Scientist: The target is a VRR-NUC domain-containing protein from Bacteroidaceae: MTEEDIRKLEVKYSETKIQHICVTWFRETFPNVGPLLFAIPNGGIRTKKSGAMRKYEGAIAGVADLILLFPRGGKSSLCIEMKTPHVKGKRAGTQSDEQKEWQALVEKYGSVYVVCHGLIEFINSVCYYLKADPQPYINNVLRNYYKLI

The starting minibinder is: SIDDLSEDELEDRARTLLSDIRSVRKNPAGGDIDRSDFSDSDRRELRKYYNKAADKKLSPEEKKKLKSLISKFFAGFFASSSDEEIAELKKPR

Predicted starting complex, target first:
Amino acid sequence: MTEEDIRKLEVKYSETKIQHICVTWFRETFPNVGPLLFAIPNGGIRTKKSGAMRKYEGAIAGVADLILLFPRGGKSSLCIEMKTPHVKGKRAGTQSDEQKEWQALVEKYGSVYVVCHGLIEFINSVCYYLKADPQPYINNVLRNYYKLI
Amino acid sequence: SIDDLSEDELEDRARTLLSDIRSVRKNPAGGDIDRSDFSDSDRRELRKYYNKAADKKLSPEEKKKLKSLISKFFAGFFASSSDEEIAELKKPR
Repeated sequence: MTEEDIRKLEVKYSETKIQHICVTWFRETFPNVGPLLFAIPNGGIRTKKSGAMRKYEGAIAGVADLILLFPRGGKSSLCIEMKTPHVKGKRAGTQSDEQKEWQALVEKYGSVYVVCHGLIEFINSVCYYLKADPQPYINNVLRNYYKLI
Repeated sequence: SIDDLSEDELEDRARTLLSDIRSVRKNPAGGDIDRSDFSDSDRRELRKYYNKAADKKLSPEEKKKLKSLISKFFAGFFASSSDEEIAELKKPR
């Protein structure tokens, strides 16, 4: 299996499925700190909560999908927005104004913000942040992808 | 390791590197990794050898040069990491 084979599969996945795969990979790979990577639930049709109730509880528009609350390299955390890989011939999606504002805020106050288009970009970004060579982790995923999913 | 990669694996690795280099968003997660040693000349050579690998025209000497360029790009990771620190993260809870 190649990195391109994984990207081709991911075009067919929901963002939620890609996020699940990424979190599973992280927690299996770095078990000691696995719970420090966690999701920020977005309000949606499945929550049934009104926008006013979400705001009352403290929800903020534009927050990243995942946060790695592990200080590294003088940065406080790694904030990760998950997206599907680009489809050839399609215009890439853009961040909302709320996402841009939130990104600017966390970057100003010492966190890193990345957008990851699938598992390979997620592995690269996590490994870069942790100061680890991503190649062995990518190679392991290429050999063992179906065990991960 | 990079030395064990097939020509197809080298092609995939080089494509990923070219995408990271050419991206409007440089990967911010590596913001303190020193990449000053990876020159515009190195980027042009990486593209040349990637294109040759994609066309299945990569000689053994050119394969060695491509592997060297890939290793050069990642040299900053090893200068700033501790094997002990990474090993700790991998321990069972």

Colleague: All structures and binding outcomes here are computed, not measured.

Scientist: What does D20T+G76Y+F77Y+R93Q do to the binder?

Colleague: It is predicted to improve binding and becomes the parent sequence. Thr20 packs against target Tyr128, where Asp20 made a hydrogen bond. Tyr77 gives up phenylalanine's contact with that ring, and position 76 stays uninvolved. Gln93 adds hydrogen bonds to the backbone of target Pro31 and Asn32, a natural role for an amide. The binder also shifts, so no single swap gets the credit.

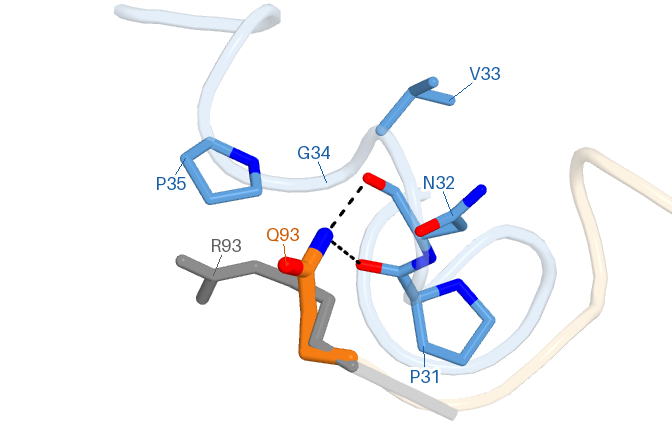
R93Q near target Pro31 and Asn32, with the old side chain gray, the new one orange and target residues blue. Only one of the repeated predictions is pictured each time, with dashes for its possible hydrogen bonds; the discussion ignores those that don't recur across predictions.

Scientist: What about S23R, in the first helix?

Colleague: Predicted affinity is lower. Ser23 hydrogen-bonds to target Glu107 and the backbone of target Tyr113, whereas the candidate has no reliable docking position. Arginine may be too long for that spot, despite the nearby negative charge.

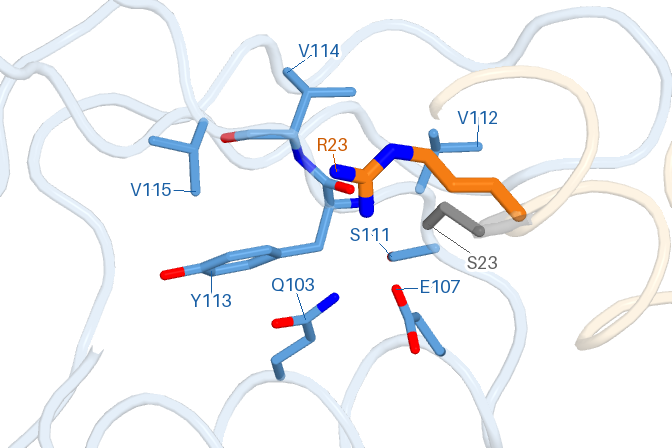
S23R overlaid on the parent's pose, near target Glu107 and Tyr113.

Scientist: And R13N+K90H?

Colleague: The pair is predicted to diminish binding sharply, leaving the binder's placement uncertain. In the parent, Arg13 forms a salt bridge with target Glu3, and Lys90 rests against target Phe30. Neutral asparagine cannot make that bridge, but either swap could be responsible.

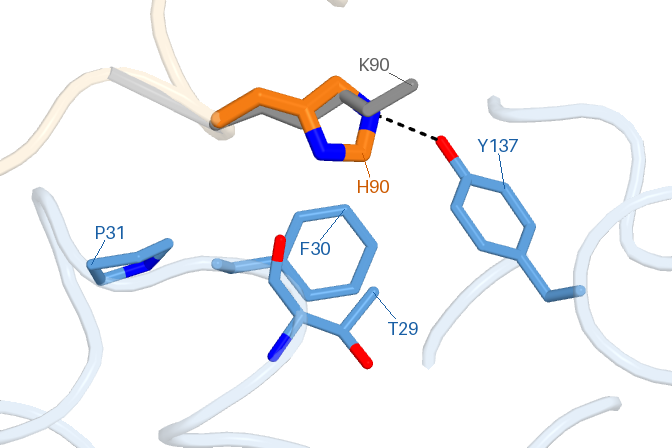
K90H near target Phe30 and Tyr137.

Scientist: How does A53V+D55A+F78T fare?

Colleague: Predicted binding is essentially unchanged, so the parent stays. Binder positions 53 and 55 make no lasting contact either way. Thr78 loses the packing of Phe78 against target Tyr128, which suggests that contact is dispensable in this pose.

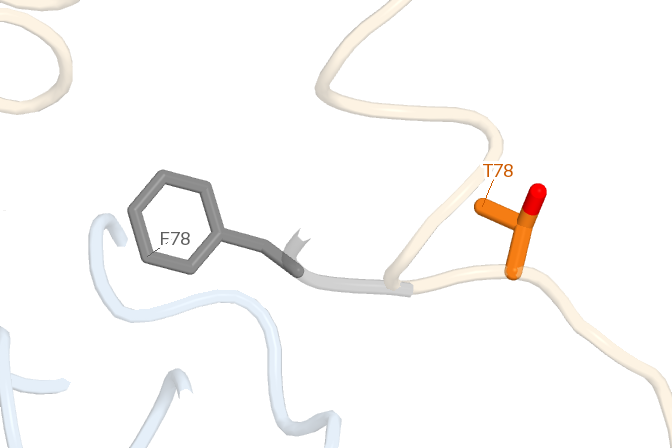
F78T with the old binder overlaid on the new pose and no target residue close enough to draw.

Scientist: What happens with L17M+E88Y?

Colleague: Predicted affinity holds steady, and neither swap is kept. Met17 lies against target Tyr128 as leucine did. Binder position 88 hydrogen-bonds to target Asn32 through its backbone, which tyrosine supplies just as glutamate does.

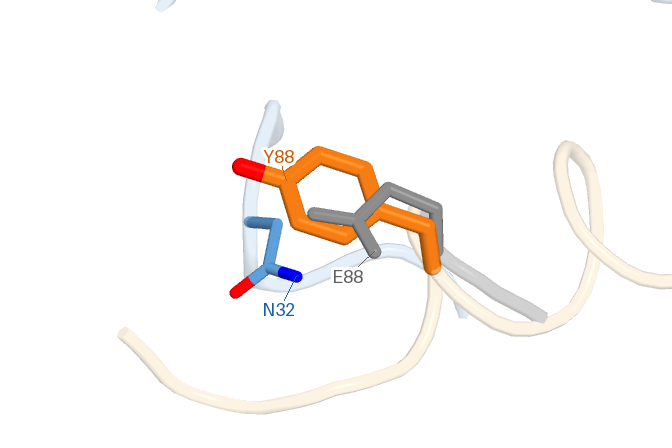
E88Y beside target Asn32.

Scientist: And N27T+S80E+L89I?

Colleague: That is predicted to impair binding, with no dependable pose. The parent's Asn27 hydrogen-bonds to target Lys75 and Lys108, while Ser80 only grazes target Lys131. Binder Leu89 nestles among target Phe30, Val33, Phe70 and Leu130. Isoleucine branches closer to the backbone and might fit there poorly, though that swap isn't isolated.

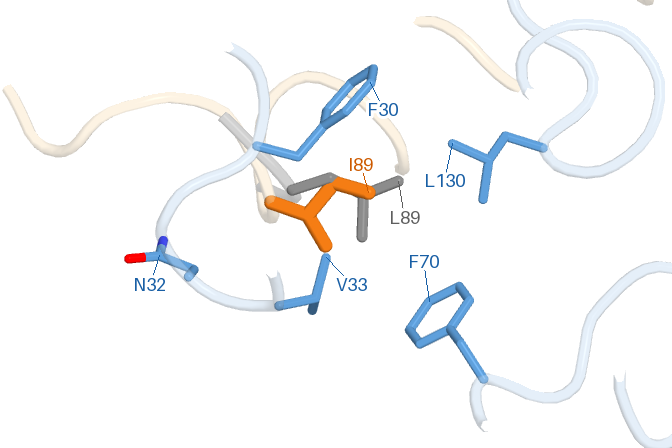
L89I among target Phe30, Val33, Phe70 and Leu130.

Scientist: What comes of R13T+R15K+K91E?

Colleague: Predicted affinity is much lower, and the docking is unresolved. The parent's Arg13 and Arg15 form salt bridges with target Glu3 and Glu121, respectively. Threonine removes one charge, and lysine presents the other differently, either of which could matter. Binder Lys91 bonds to target Asn32 backbone to backbone, so its side chain's role is unclear.

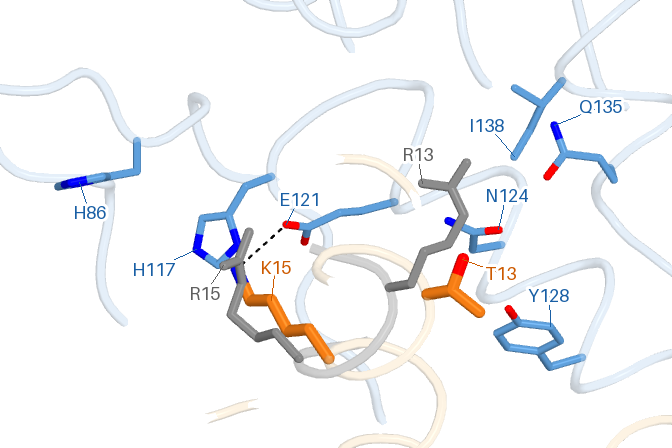
R13T+R15K near target Glu121, Asn124 and Gln135.

Scientist: What about D37E, in the second helix?

Colleague: It is predicted to boost binding and is carried forward. Neither side chain touches the target steadily. Elsewhere, binder Arg22 gains a salt bridge with target Glu107 while some packing disappears, so any effect is probably indirect.

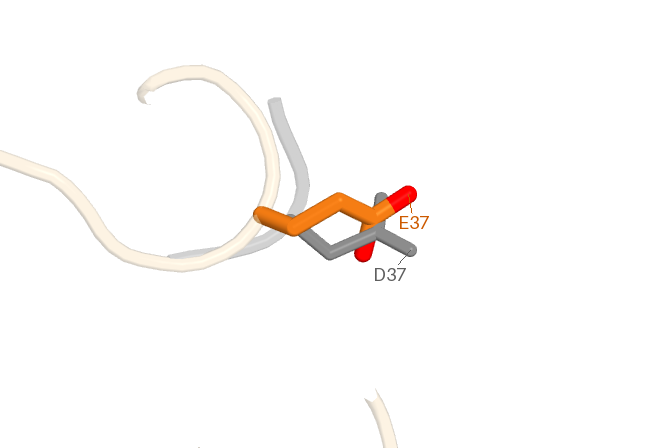
D37E, with no target residue close enough to draw.

Scientist: And the loop swap A79S?

Colleague: Predicted binding is weaker, so the parent stands. Neither residue makes a stable target contact. Binder Arg13 loses a hydrogen bond to target Gln135, and binder Val24 leaves target Lys75, but the contacts don't reveal why.

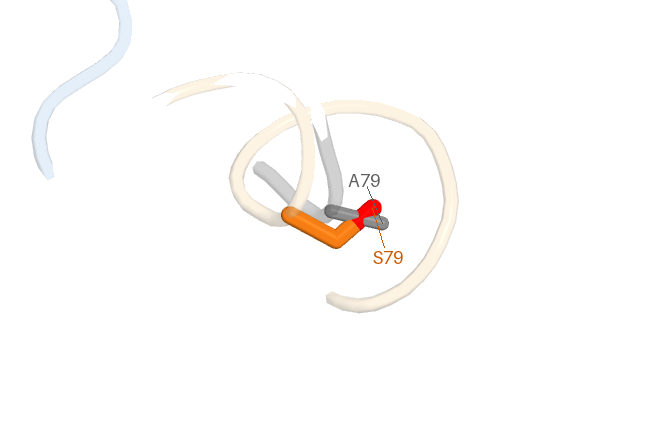
A79S, with no target residue near enough to show.

Scientist: How about S23T+F38S+A79S?

Colleague: This candidate is predicted to improve binding greatly and becomes the parent. The pose shifts: Ser23 bonded to target Glu107 and Tyr113, but Thr23 packs against target Glu121 and Asn124, perhaps helped by its extra methyl. Binder Arg13 now forms a salt bridge with target Asp133, and binder Asp12 hydrogen-bonds to target Gln135 and Asn139. Ser38 and Ser79 stay out of contact. A79S fared poorly alone, so the gain probably needs one or both of its companions.

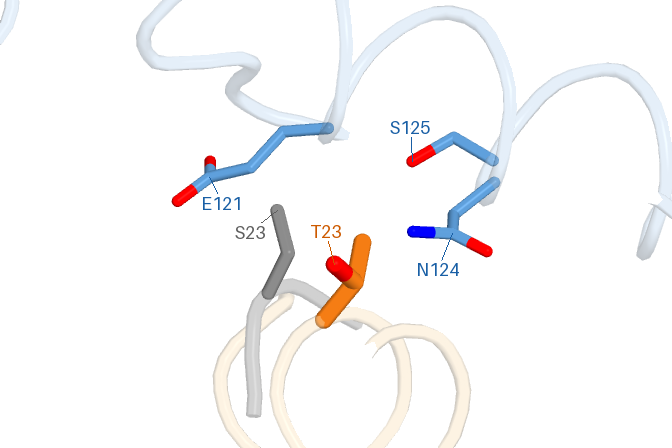
S23T near target Glu121, Asn124 and Ser125, with the old binder overlaid on the new pose.

Scientist: What does R13V do?

Colleague: It is predicted to impair binding severely, and no convincing pose remains. Besides its bridge to target Asp133, Arg13 hydrogen-bonds to and packs against target Gln135. Valine lacks the reach, charge and hydrogen-bond donors for that job. This lone swap suggests that losing the arginine also hurt the earlier candidates carrying asparagine or threonine here.

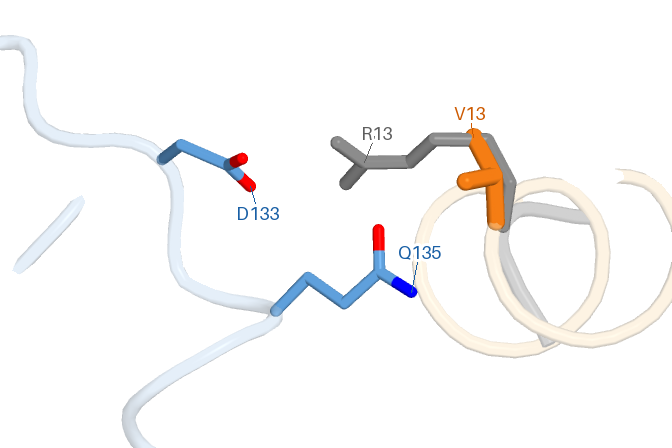
R13V beside target Asp133 and Gln135.

Scientist: And F78R, in the third helix?

Colleague: Predicted affinity falls steeply, and the binder cannot be placed with confidence. Phe78 now lies across target Ala132, Asp133 and Pro134. Its flat, nonpolar ring probably suits that surface better than a flexible, charged chain does. Threonine was tolerated here, but in a different pose and alongside other swaps.

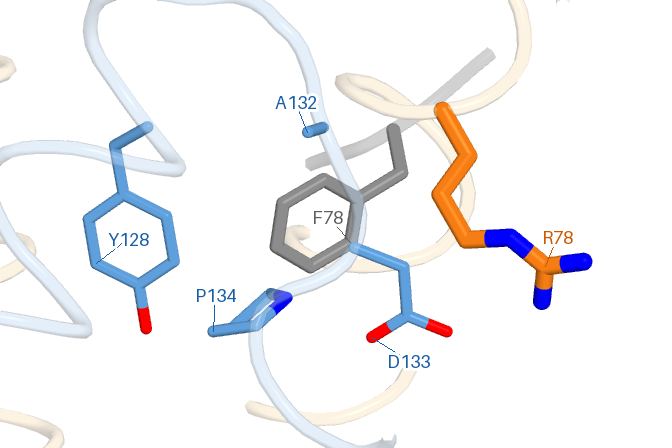
F78R near target Ala132, Asp133 and Pro134.

Scientist: What about K26Y+I86A+E88A?

Colleague: Together they are predicted to diminish binding greatly, without a trustworthy pose. Tyrosine cannot reproduce the salt bridge from binder Lys26 to target Glu121, and alanine offers less surface than Ile86 to target Ala132. Those seem likelier causes than position 88, whose backbone contact survived tyrosine earlier.

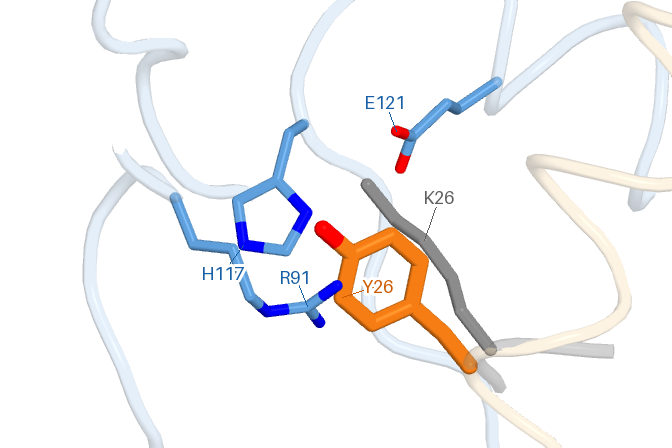
K26Y overlaid on the parent's pose, near target Arg91, His117 and Glu121.

Scientist: How does I2V+K26A+F74L+K90E turn out?

Colleague: Predicted affinity is lower. Ala26 loses the bridge to target Glu121, Leu74 loses a faint touch on target Asp133, and position 2 remains out of contact. Glu90 keeps the packing on target Phe30 and adds a hydrogen bond to target Tyr137. That may not offset the missing bridge and the hydrogen bonds lost from binder Asp12 and Arg15.

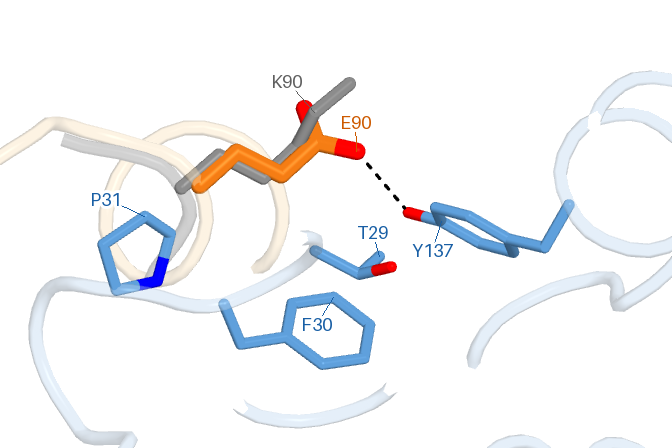
K90E near target Phe30 and Tyr137.

Scientist: And E85R+K90L, in the fourth helix?

Colleague: Binding is predicted to be far weaker. Binder Glu85 paired with target Arg72, whereas Arg85 merely brushes target Phe70 and Pro71. Leu90 still rests on target Phe30 and also reaches target Ala132. The charge reversal is the likelier cause, although the swaps come together and hydrogen bonds from the first helix vanish too.

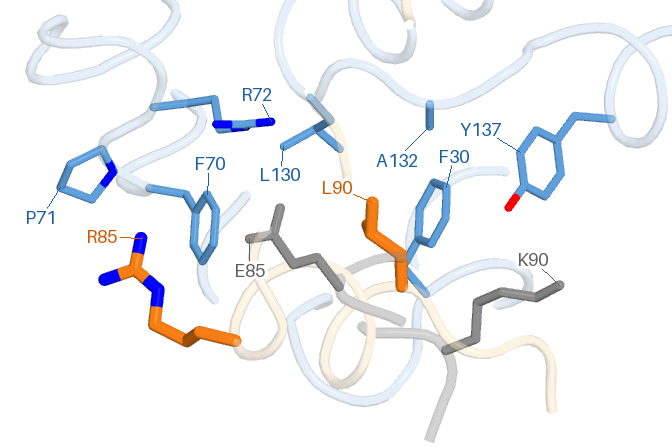
E85R+K90L near target Phe30, Phe70, Arg72 and Ala132.

Scientist: What about A29G+G30L, in the loop after the first helix?

Colleague: The pair is predicted to boost binding and is kept. Gly30 had no lasting contact, while Leu30 packs against target Val112, Val114, Ser125 and Tyr128, a largely nonpolar patch well suited to leucine. Position 29 only skims the target before and after. The added packing plausibly explains the gain, though glycine's flexibility may help.

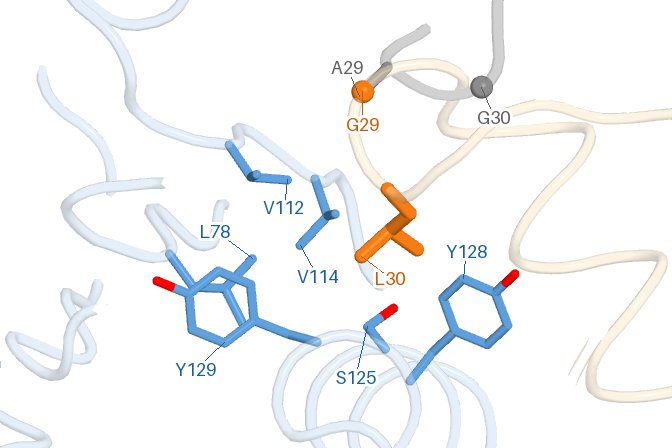
A29G+G30L near target Val112, Val114, Ser125 and Tyr128, with the old binder overlaid on the new pose.

Scientist: Which design is best overall?

Colleague: That last candidate, whose interface is confidently modelled and whose predicted binding is far stronger than at the start: SIDDLSEDELEDRARTLLSTIRTVRKNPGLGDIDRSESSDSDRRELRKYYNKAADKKLSPEEKKKLKSLISKFFAYYFSSSSDEEIAELKKPQ

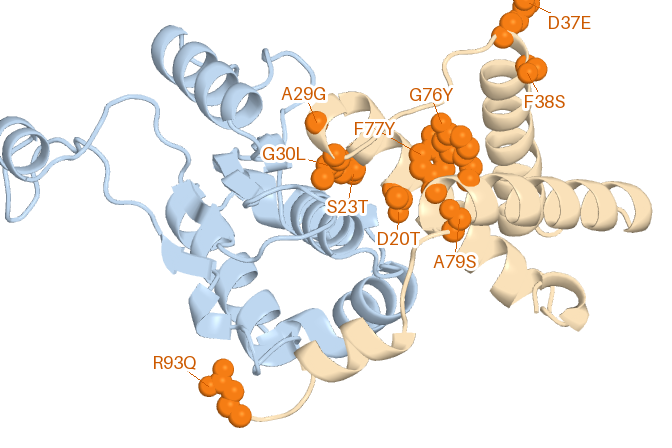
The final complex, with the target pale blue, the binder pale orange and side chains that differ from the start as orange spheres.

Scientist: So what does this target want from a binder?

Colleague: The predictions favor nonpolar packing supported by matched charges. Single swaps give the clearest evidence, for Arg13 reaching target Asp133 and Gln135, and Phe78 covering target Ala132 to Pro134. Combined swaps suggest keeping an acid at binder position 85 for target Arg72, a positive side chain at 26 for target Glu121, and a compact threonine at 23.

They also point to leucine at binder position 30 for the patch around target Val114 and Tyr128, and at 89 for the one around target Phe30 and Phe70. The binder's tail holds target Asn32 largely through backbone hydrogen bonds, leaving some freedom at position 88.

The predictions argue against short, neutral side chains at binder position 13, arginine at 78 or, in the earlier pose, at 23, and probably a positive charge facing target Arg72.